The target is a lipocalin-like domain-containing protein from Steroidobacteraceae. Its site spans several strands and their connecting loops, where aliphatic and aromatic side chains lie among glutamines and glycines.

Target sequence: MNKTRAWIIAAAAIVLGACSTTPTQPPAPKGADLTGNWVLTTESQMGAQDAQMTVRQTGSALAGTITGQAGSVDYQGTVNGAAVAFDFTISVQGTDLKLDYTGTVEGDTMKGKAVFGQFGEGTFTAKRQ

The first parent, a helical minibinder of 63 residues: SLARAFLAAKTPRERRRVFRRYARRNRDRMSGRTYRYVMRALDEGASDEVLEMMAILLDFYLA

The predicted pose of the binder on its target:
Amino acid sequence: MNKTRAWIIAAAAIVLGACSTTPTQPPAPKGADLTGNWVLTTESQMGAQDAQMTVRQTGSALAGTITGQAGSVDYQGTVNGAAVAFDFTISVQGTDLKLDYTGTVEGDTMKGKAVFGQFGEGTFTAKRQ
Amino acid sequence: SLARAFLAAKTPRERRRVFRRYARRNRDRMSGRTYRYVMRALDEGASDEVLEMMAILLDFYLA
């Protein structure tokens, strides 16, 4: 006596079909050079927030500043193929908030996920100016 | 700055008072979505840790 389950309700196919990743993406530009000025838009439950982002690329290393209304912070990151990652820390009176950005670059756009310490996550898009 | 004033306040009650005052005084510098999210978090009793992170982010982006 086998229990037939409603893995028909694996009509979850609904879900899985959408979750099947197709990692087909164009080849990364040859030695993508991300050096330049970008606008970083971070989207969260608090809405969208823009900052100016400078990028200096040396090999796979990324560095520069992210400038908000209160001033600038330095960041560091990496690019490997199309994969980008960078992070920075905002510090106030010895209290730190680390922001972690990971995603992909496609031409003059970077996009992906942003993580705000332990309190949540959102998305980002960066556009070269 | 909001984050500095928030961290300097000595009680959780005063921290929330500081944050509410800041949000109301700066409402026209926030999107409607941002203001509503902030006020809801305060009204629903968000923890000091959550409010602290919100204060740091708001200072950076809006200060």

All structures and binding effects described here are computed, not measured. Each mutant is compared with its parent, the best design so far, and its changes carry forward only if it becomes the new parent.

## Mutant 1: I56V

The predicted effect of I56V is unfavorable for binding. On the binder's fourth helix, Ile56 rests against target Ile90, Val92 and Leu97. Valine, one carbon smaller, keeps only Ile90, and binder Leu57 also loses target Met46 and Leu99. This hydrophobic patch seems to need isoleucine's reach.

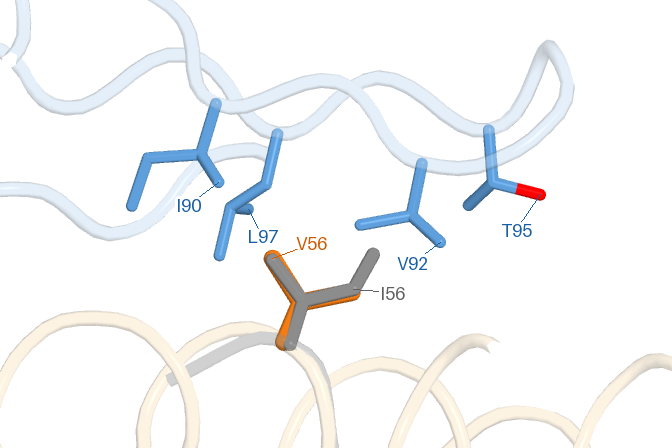
I56V beside target Ile90, Val92 and Leu97, with the old side chain gray, the new one orange and the target's residues blue. The close-ups each come from a single predicted structure, whose polar contacts are dashed; some don't hold up in repeat predictions, and the text doesn't count them.

## Mutant 2: E52L

Relative to the parent, E52L is expected to bind about the same. Either side chain lies against target Thr95 from helix 4, suggesting that this contact does not depend on charge. Some packing elsewhere on target Val92 and Asp50 is lost, and the parent stays.

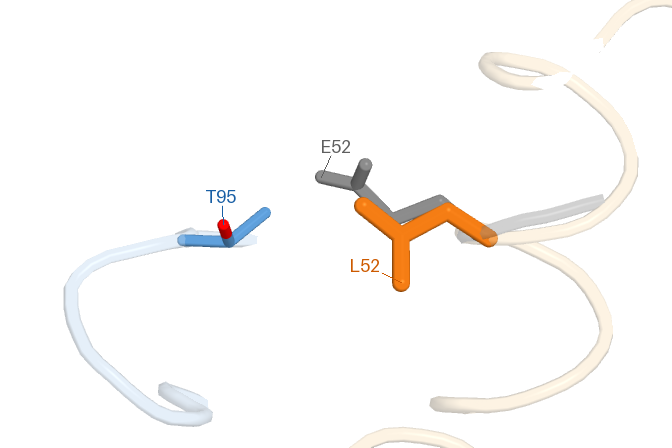
E52L next to target Thr95.

## Mutant 3: T34A/Y37F/F60R

The modelled interface after T34A/Y37F/F60R is far less stable, and the binder cannot be placed reliably. In the parent, Thr34 and Tyr37 on helix 3 hydrogen-bond to the target's Met46 backbone and Gln45, respectively. Binder Phe60, on helix 4, sits against target Ile66, Gly68, Val73 and Ile90. A charge in that nonpolar patch is probably costly, though the changes are not tested separately.

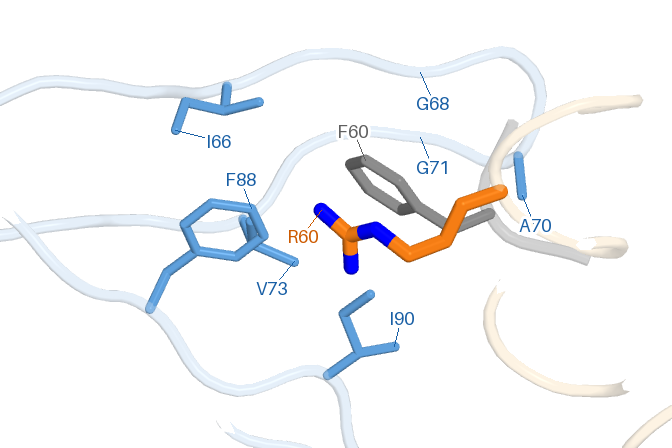
F60R laid onto the parent's pose, near target Ile66, Val73, Phe88 and Ile90.

## Mutant 4: L57Y

With L57Y, predicted binding goes up. Leu57 on helix 4 touches target Met46, Leu97 and Leu99. Tyrosine keeps these, reaches target Phe116 and hydrogen-bonds to target Gln49. A ring with a polar tip appears to suit this greasy surface and its polar rim, even though binder Tyr37 loses its hydrogen bond to target Gln45. This mutant becomes the parent.

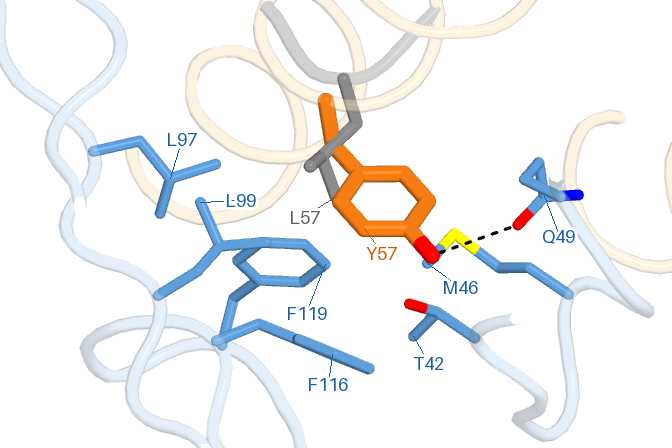
L57Y among target Met46, Gln49, Leu97, Leu99 and Phe116.

## Mutant 5: T34M/M53I

After T34M/M53I, the computed affinity is lower. Binder Met34 trades threonine's hydrogen bond to the target's Met46 backbone for contact with target Gln49. On helix 4, Ile53 meets target Leu97 and Phe119 as methionine does, but binder Tyr57 loses target Leu99 and Phe116. That disturbance may explain the decline, and either change could cause it.

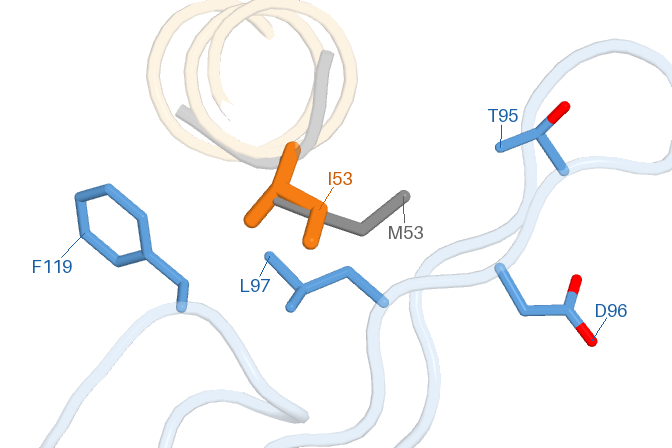
M53I beside target Leu97 and Phe119.

## Mutant 6: F60H

With F60H, the binder is predicted to fall far short of the parent. No dependable bound arrangement emerges. Histidine keeps a ring but is smaller and more polar, so it likely cannot replace phenylalanine against target Ile66, Val73 and Ile90.

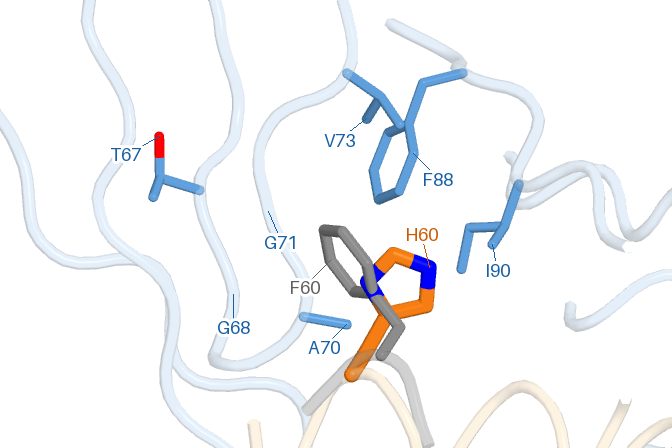
F60H overlaid on the parent's pose, near target Gly68, Val73, Phe88 and Ile90.

## Mutant 7: R33Q

The computed effect of R33Q is neutral for binding. On helix 3, glutamine gives up arginine's salt bridge to target Glu43 but still hydrogen-bonds to the backbone of target Ser44 and Gln45. The salt bridge therefore looks dispensable. The parent keeps Arg33.

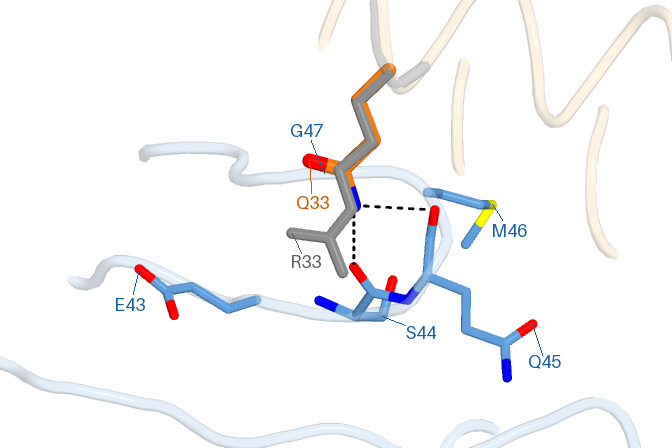
R33Q beside target Glu43, Ser44, Gln45 and Gly47.

## Mutant 8: E49Y/F60L/A63Q

Compared with the parent, E49Y/F60L/A63Q is expected to bind far worse, and its placement is uncertain. In the parent, Glu49 on helix 4 has no lasting target contact, while the terminal Ala63 touches target Gln69. Losing the binder's Phe60 ring is a likely cause, given F60H, but the other changes may contribute.

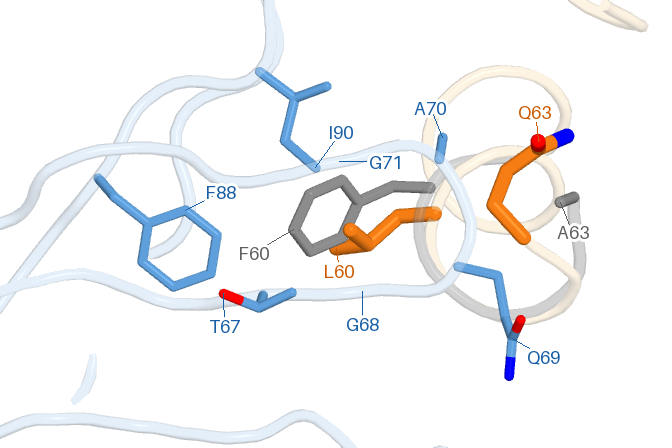
F60L/A63Q laid onto the parent's pose, near target Gln69, Ala70, Phe88 and Ile90.

## Mutant 9: Y57W

The interface after Y57W is predicted to be less stable. Tryptophan keeps tyrosine's packing partners and adds target Thr42 and Phe119, but loses the hydrogen bond to target Gln49. Binder Tyr61 also loses contact with target Ala51 and a hydrogen bond to target Tyr101. Extra bulk apparently does not repay the lost polar interactions.

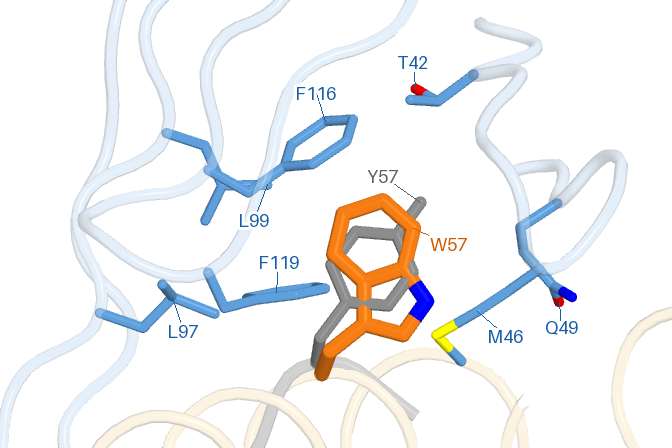
Y57W among target Thr42, Met46, Gln49, Phe116 and Phe119.

## Mutant 10: M53W/Y57L

With M53W/Y57L, modelled binding goes down. Binder Trp53 spreads beyond target Leu97 and Phe119 onto Met46, Phe116 and Gly120, while binder Leu57 gives up target Gln49. Undoing the earlier tyrosine gain plausibly outweighs anything tryptophan adds.

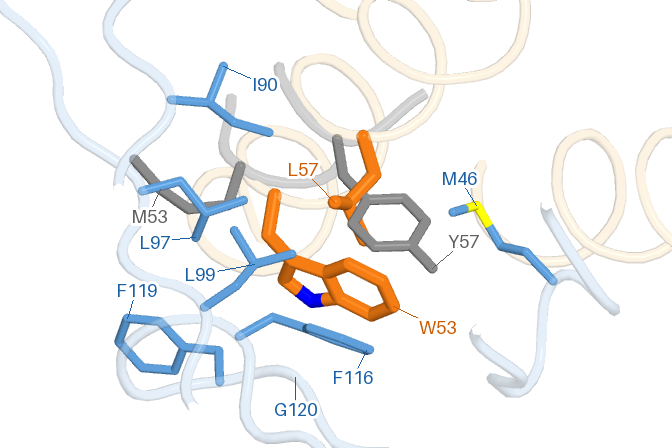
M53W/Y57L beside target Met46, Leu97, Phe116 and Phe119.

## Mutant 11: T34M/M53D

After T34M/M53D, the predicted affinity is higher. Binder Asp53 keeps contact with target Leu97 and Phe119 and adds a hydrogen bond to the target's Gln118 backbone. Binder Met34 exchanges threonine's hydrogen bond for packing against target Met46 and Gln49. This mutant differs from T34M/M53I only at position 53, so aspartate is favored over isoleucine there, probably because its carboxylate can pair with a backbone amide. Both changes enter the new parent.

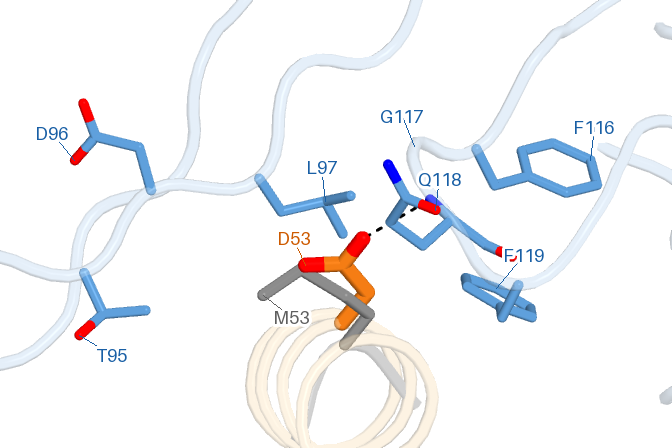
M53D beside target Leu97, Gln118 and Phe119.

## Mutant 12: V38T/F60Y

Carrying V38T/F60Y, the binder underperforms the parent in the prediction. Position 38 on helix 3 only grazes target Met46 with either residue. Binder Tyr60 adds hydrogen bonds to the backbone of target Ile66 and Gly68, but loses packing against Ile66 and Thr67. Burying a hydroxyl may cost more than those bonds return, though V38T could also matter.

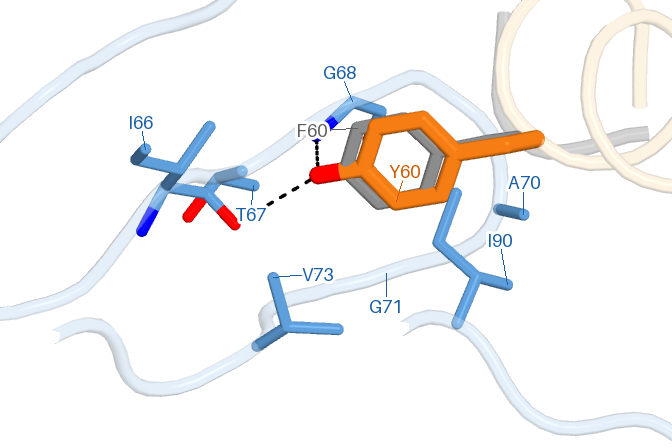
F60Y among target Ile66, Thr67, Gly68 and Val73.

## Mutant 13: Y37I/D53L/Y61W

The predicted effect of Y37I/D53L/Y61W is strongly unfavorable. Binder Ile37 retains target Gln45 and Met46, but binder Leu53 cannot make aspartate's hydrogen bond to target Gln118. On helix 4, Trp61 keeps target Gln49 and exchanges Asp50 for Ala51 and Leu99. Binder Arg33 also loses contacts with target Ser44, Met46 and Gly47, so the damage may have several sources.

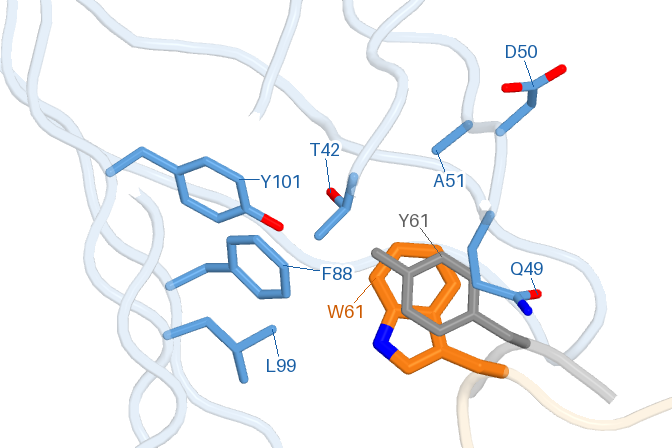
Y61W near target Gln49, Asp50, Ala51 and Leu99.

## Mutant 14: E49D

E49D is expected to bind much as the parent does. Both acidic side chains merely brush target Gln118, so shortening this one presumably alters little. The parent keeps Glu49.

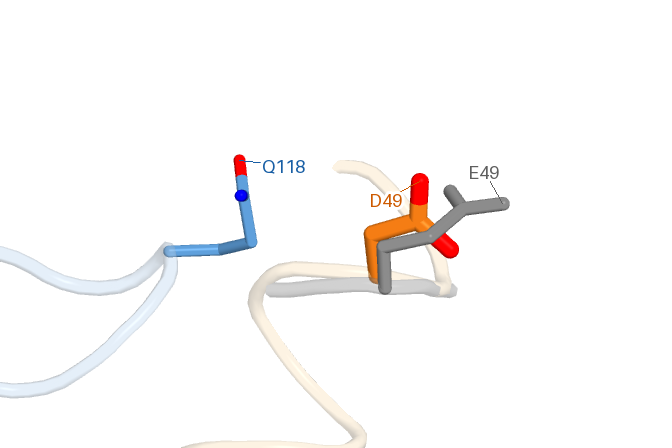
E49D near target Gln118.

## Mutant 15: L7S/V50F/M54V

The modelled interface after L7S/V50F/M54V is about as stable as before. On helix 1, Ser7 loses leucine's contact with target Val92 and scarcely reaches Thr95. On helix 4, Phe50 keeps target Phe119 but loses Gln118, while binder Val54 keeps target Phe119 and adds Met46. These positions may be tolerant, or the effects may cancel. The parent stays.

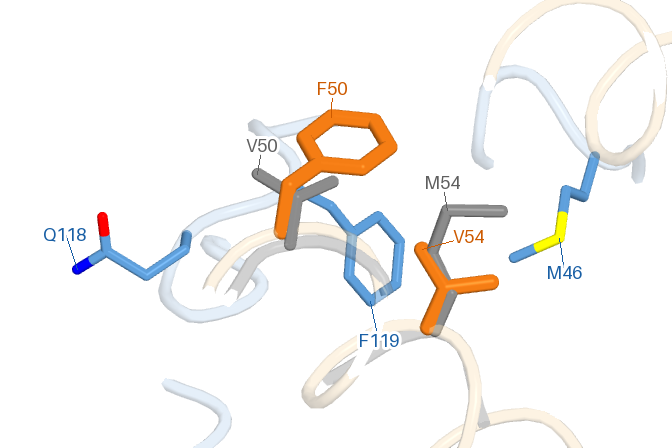
V50F/M54V beside target Met46, Gln118 and Phe119.

## Mutant 16: E49D/I56F/Y57F

With E49D/I56F/Y57F, computed binding drops sharply, leaving no trustworthy model of the complex. E49D alone is neutral, which points toward the other changes. Binder Phe56 may crowd the spot where isoleucine fits against target Ile90, Val92, Thr95 and Leu97, and binder Phe57 lacks the hydroxyl that bonds to target Gln49.

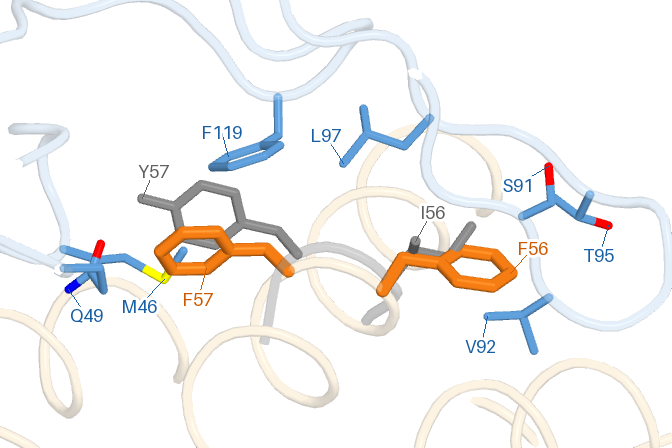
I56F/Y57F overlaid on the parent's pose, near target Met46, Gln49, Val92 and Leu97.

## Mutant 17: E49M/F60M

After E49M/F60M, the expected affinity is lower. Binder Met49 settles against target Gln118. Binder Met60 keeps only target Phe88 and Ile90, losing Ile66, Thr67, Gly68 and Val73 along with the main-chain hydrogen bonds to Gln69 and Ala70. A flexible chain probably anchors this end of the helix less well than a flat ring, although the change is not isolated.

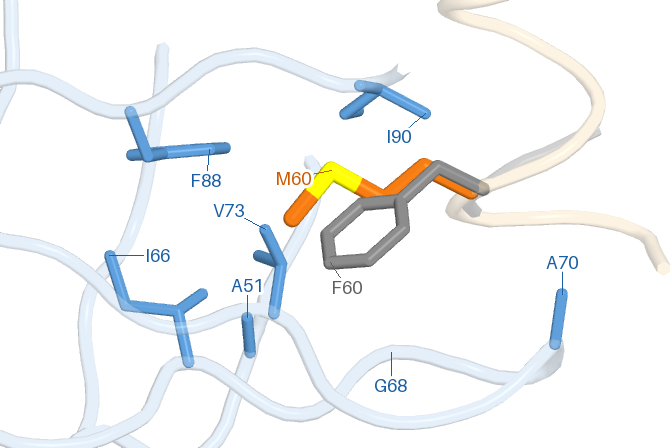
F60M among target Ile66, Val73, Phe88 and Ile90.

## Mutant 18: Y22W/R33Q/Y37F

With Y22W/R33Q/Y37F, the binder is predicted to outperform the parent. Binder Phe37 keeps target Gln45 and Met46 and adds Phe119. Binder Gln33 loses the bonds to target Glu43 and Ser44 but keeps its bond to the Gln45 backbone and now packs against that residue. Position 22 on helix 2 has no persistent target contact either way, so contacts cannot explain any part it plays. The added aromatic packing may help, but no change can take sole credit. All three carry forward.

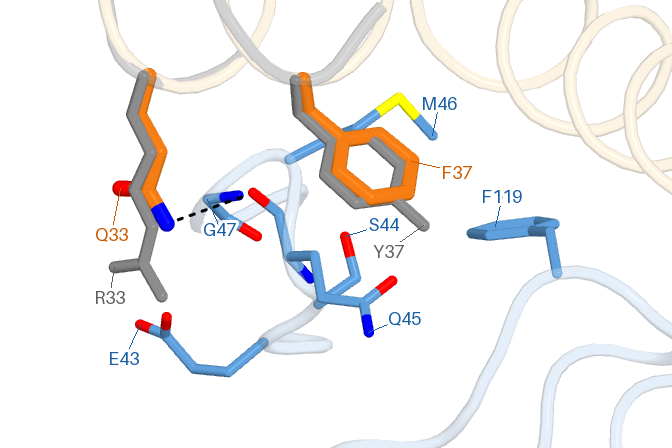
R33Q/Y37F beside target Glu43, Gln45, Met46 and Phe119.

## The resulting design

The best design is mutant 18, which carries Y22W/R33Q/T34M/Y37F/M53D/L57Y and is predicted to bind far better than the starting design, with a confidently modelled interface.

Final sequence: SLARAFLAAKTPRERRRVFRRWARRNRDRMSGQMYRFVMRALDEGASDEVLEDMAIYLDFYLA

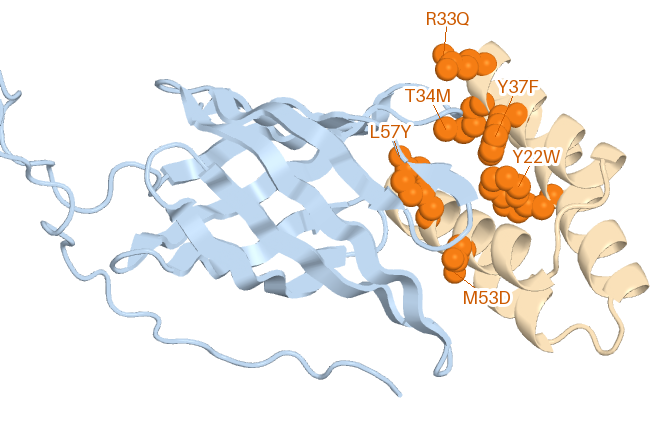
The final complex, with the target pale blue, the binder pale orange and side chains that differ from the start as orange spheres.

## What this target wants

The predictions favor an interface carried by the binder's fourth helix. Position 60 calls for phenylalanine, a flat nonpolar ring against target Ile66, Val73, Phe88 and Ile90; every mutant replacing it fares worse. Position 56 suits isoleucine, which spans target Ile90, Val92 and Leu97. Position 57 prefers tyrosine to leucine or tryptophan, combining hydrophobic packing with a hydrogen bond to target Gln49. At position 53, alongside binder Met34, the models favor aspartate, which bonds to the target's Gln118 backbone.

On binder helix 3, Gln33, Met34 and Phe37 cover the target loop around Met46, with no apparent need for a salt bridge. Binder positions 49 and 52 tolerate the single changes tried. The predictions argue against polar or non-aromatic residues at binder position 60, a smaller and possibly a bulkier residue at 56, and trading the hydrogen bonds at 53 and 57 for hydrophobic bulk.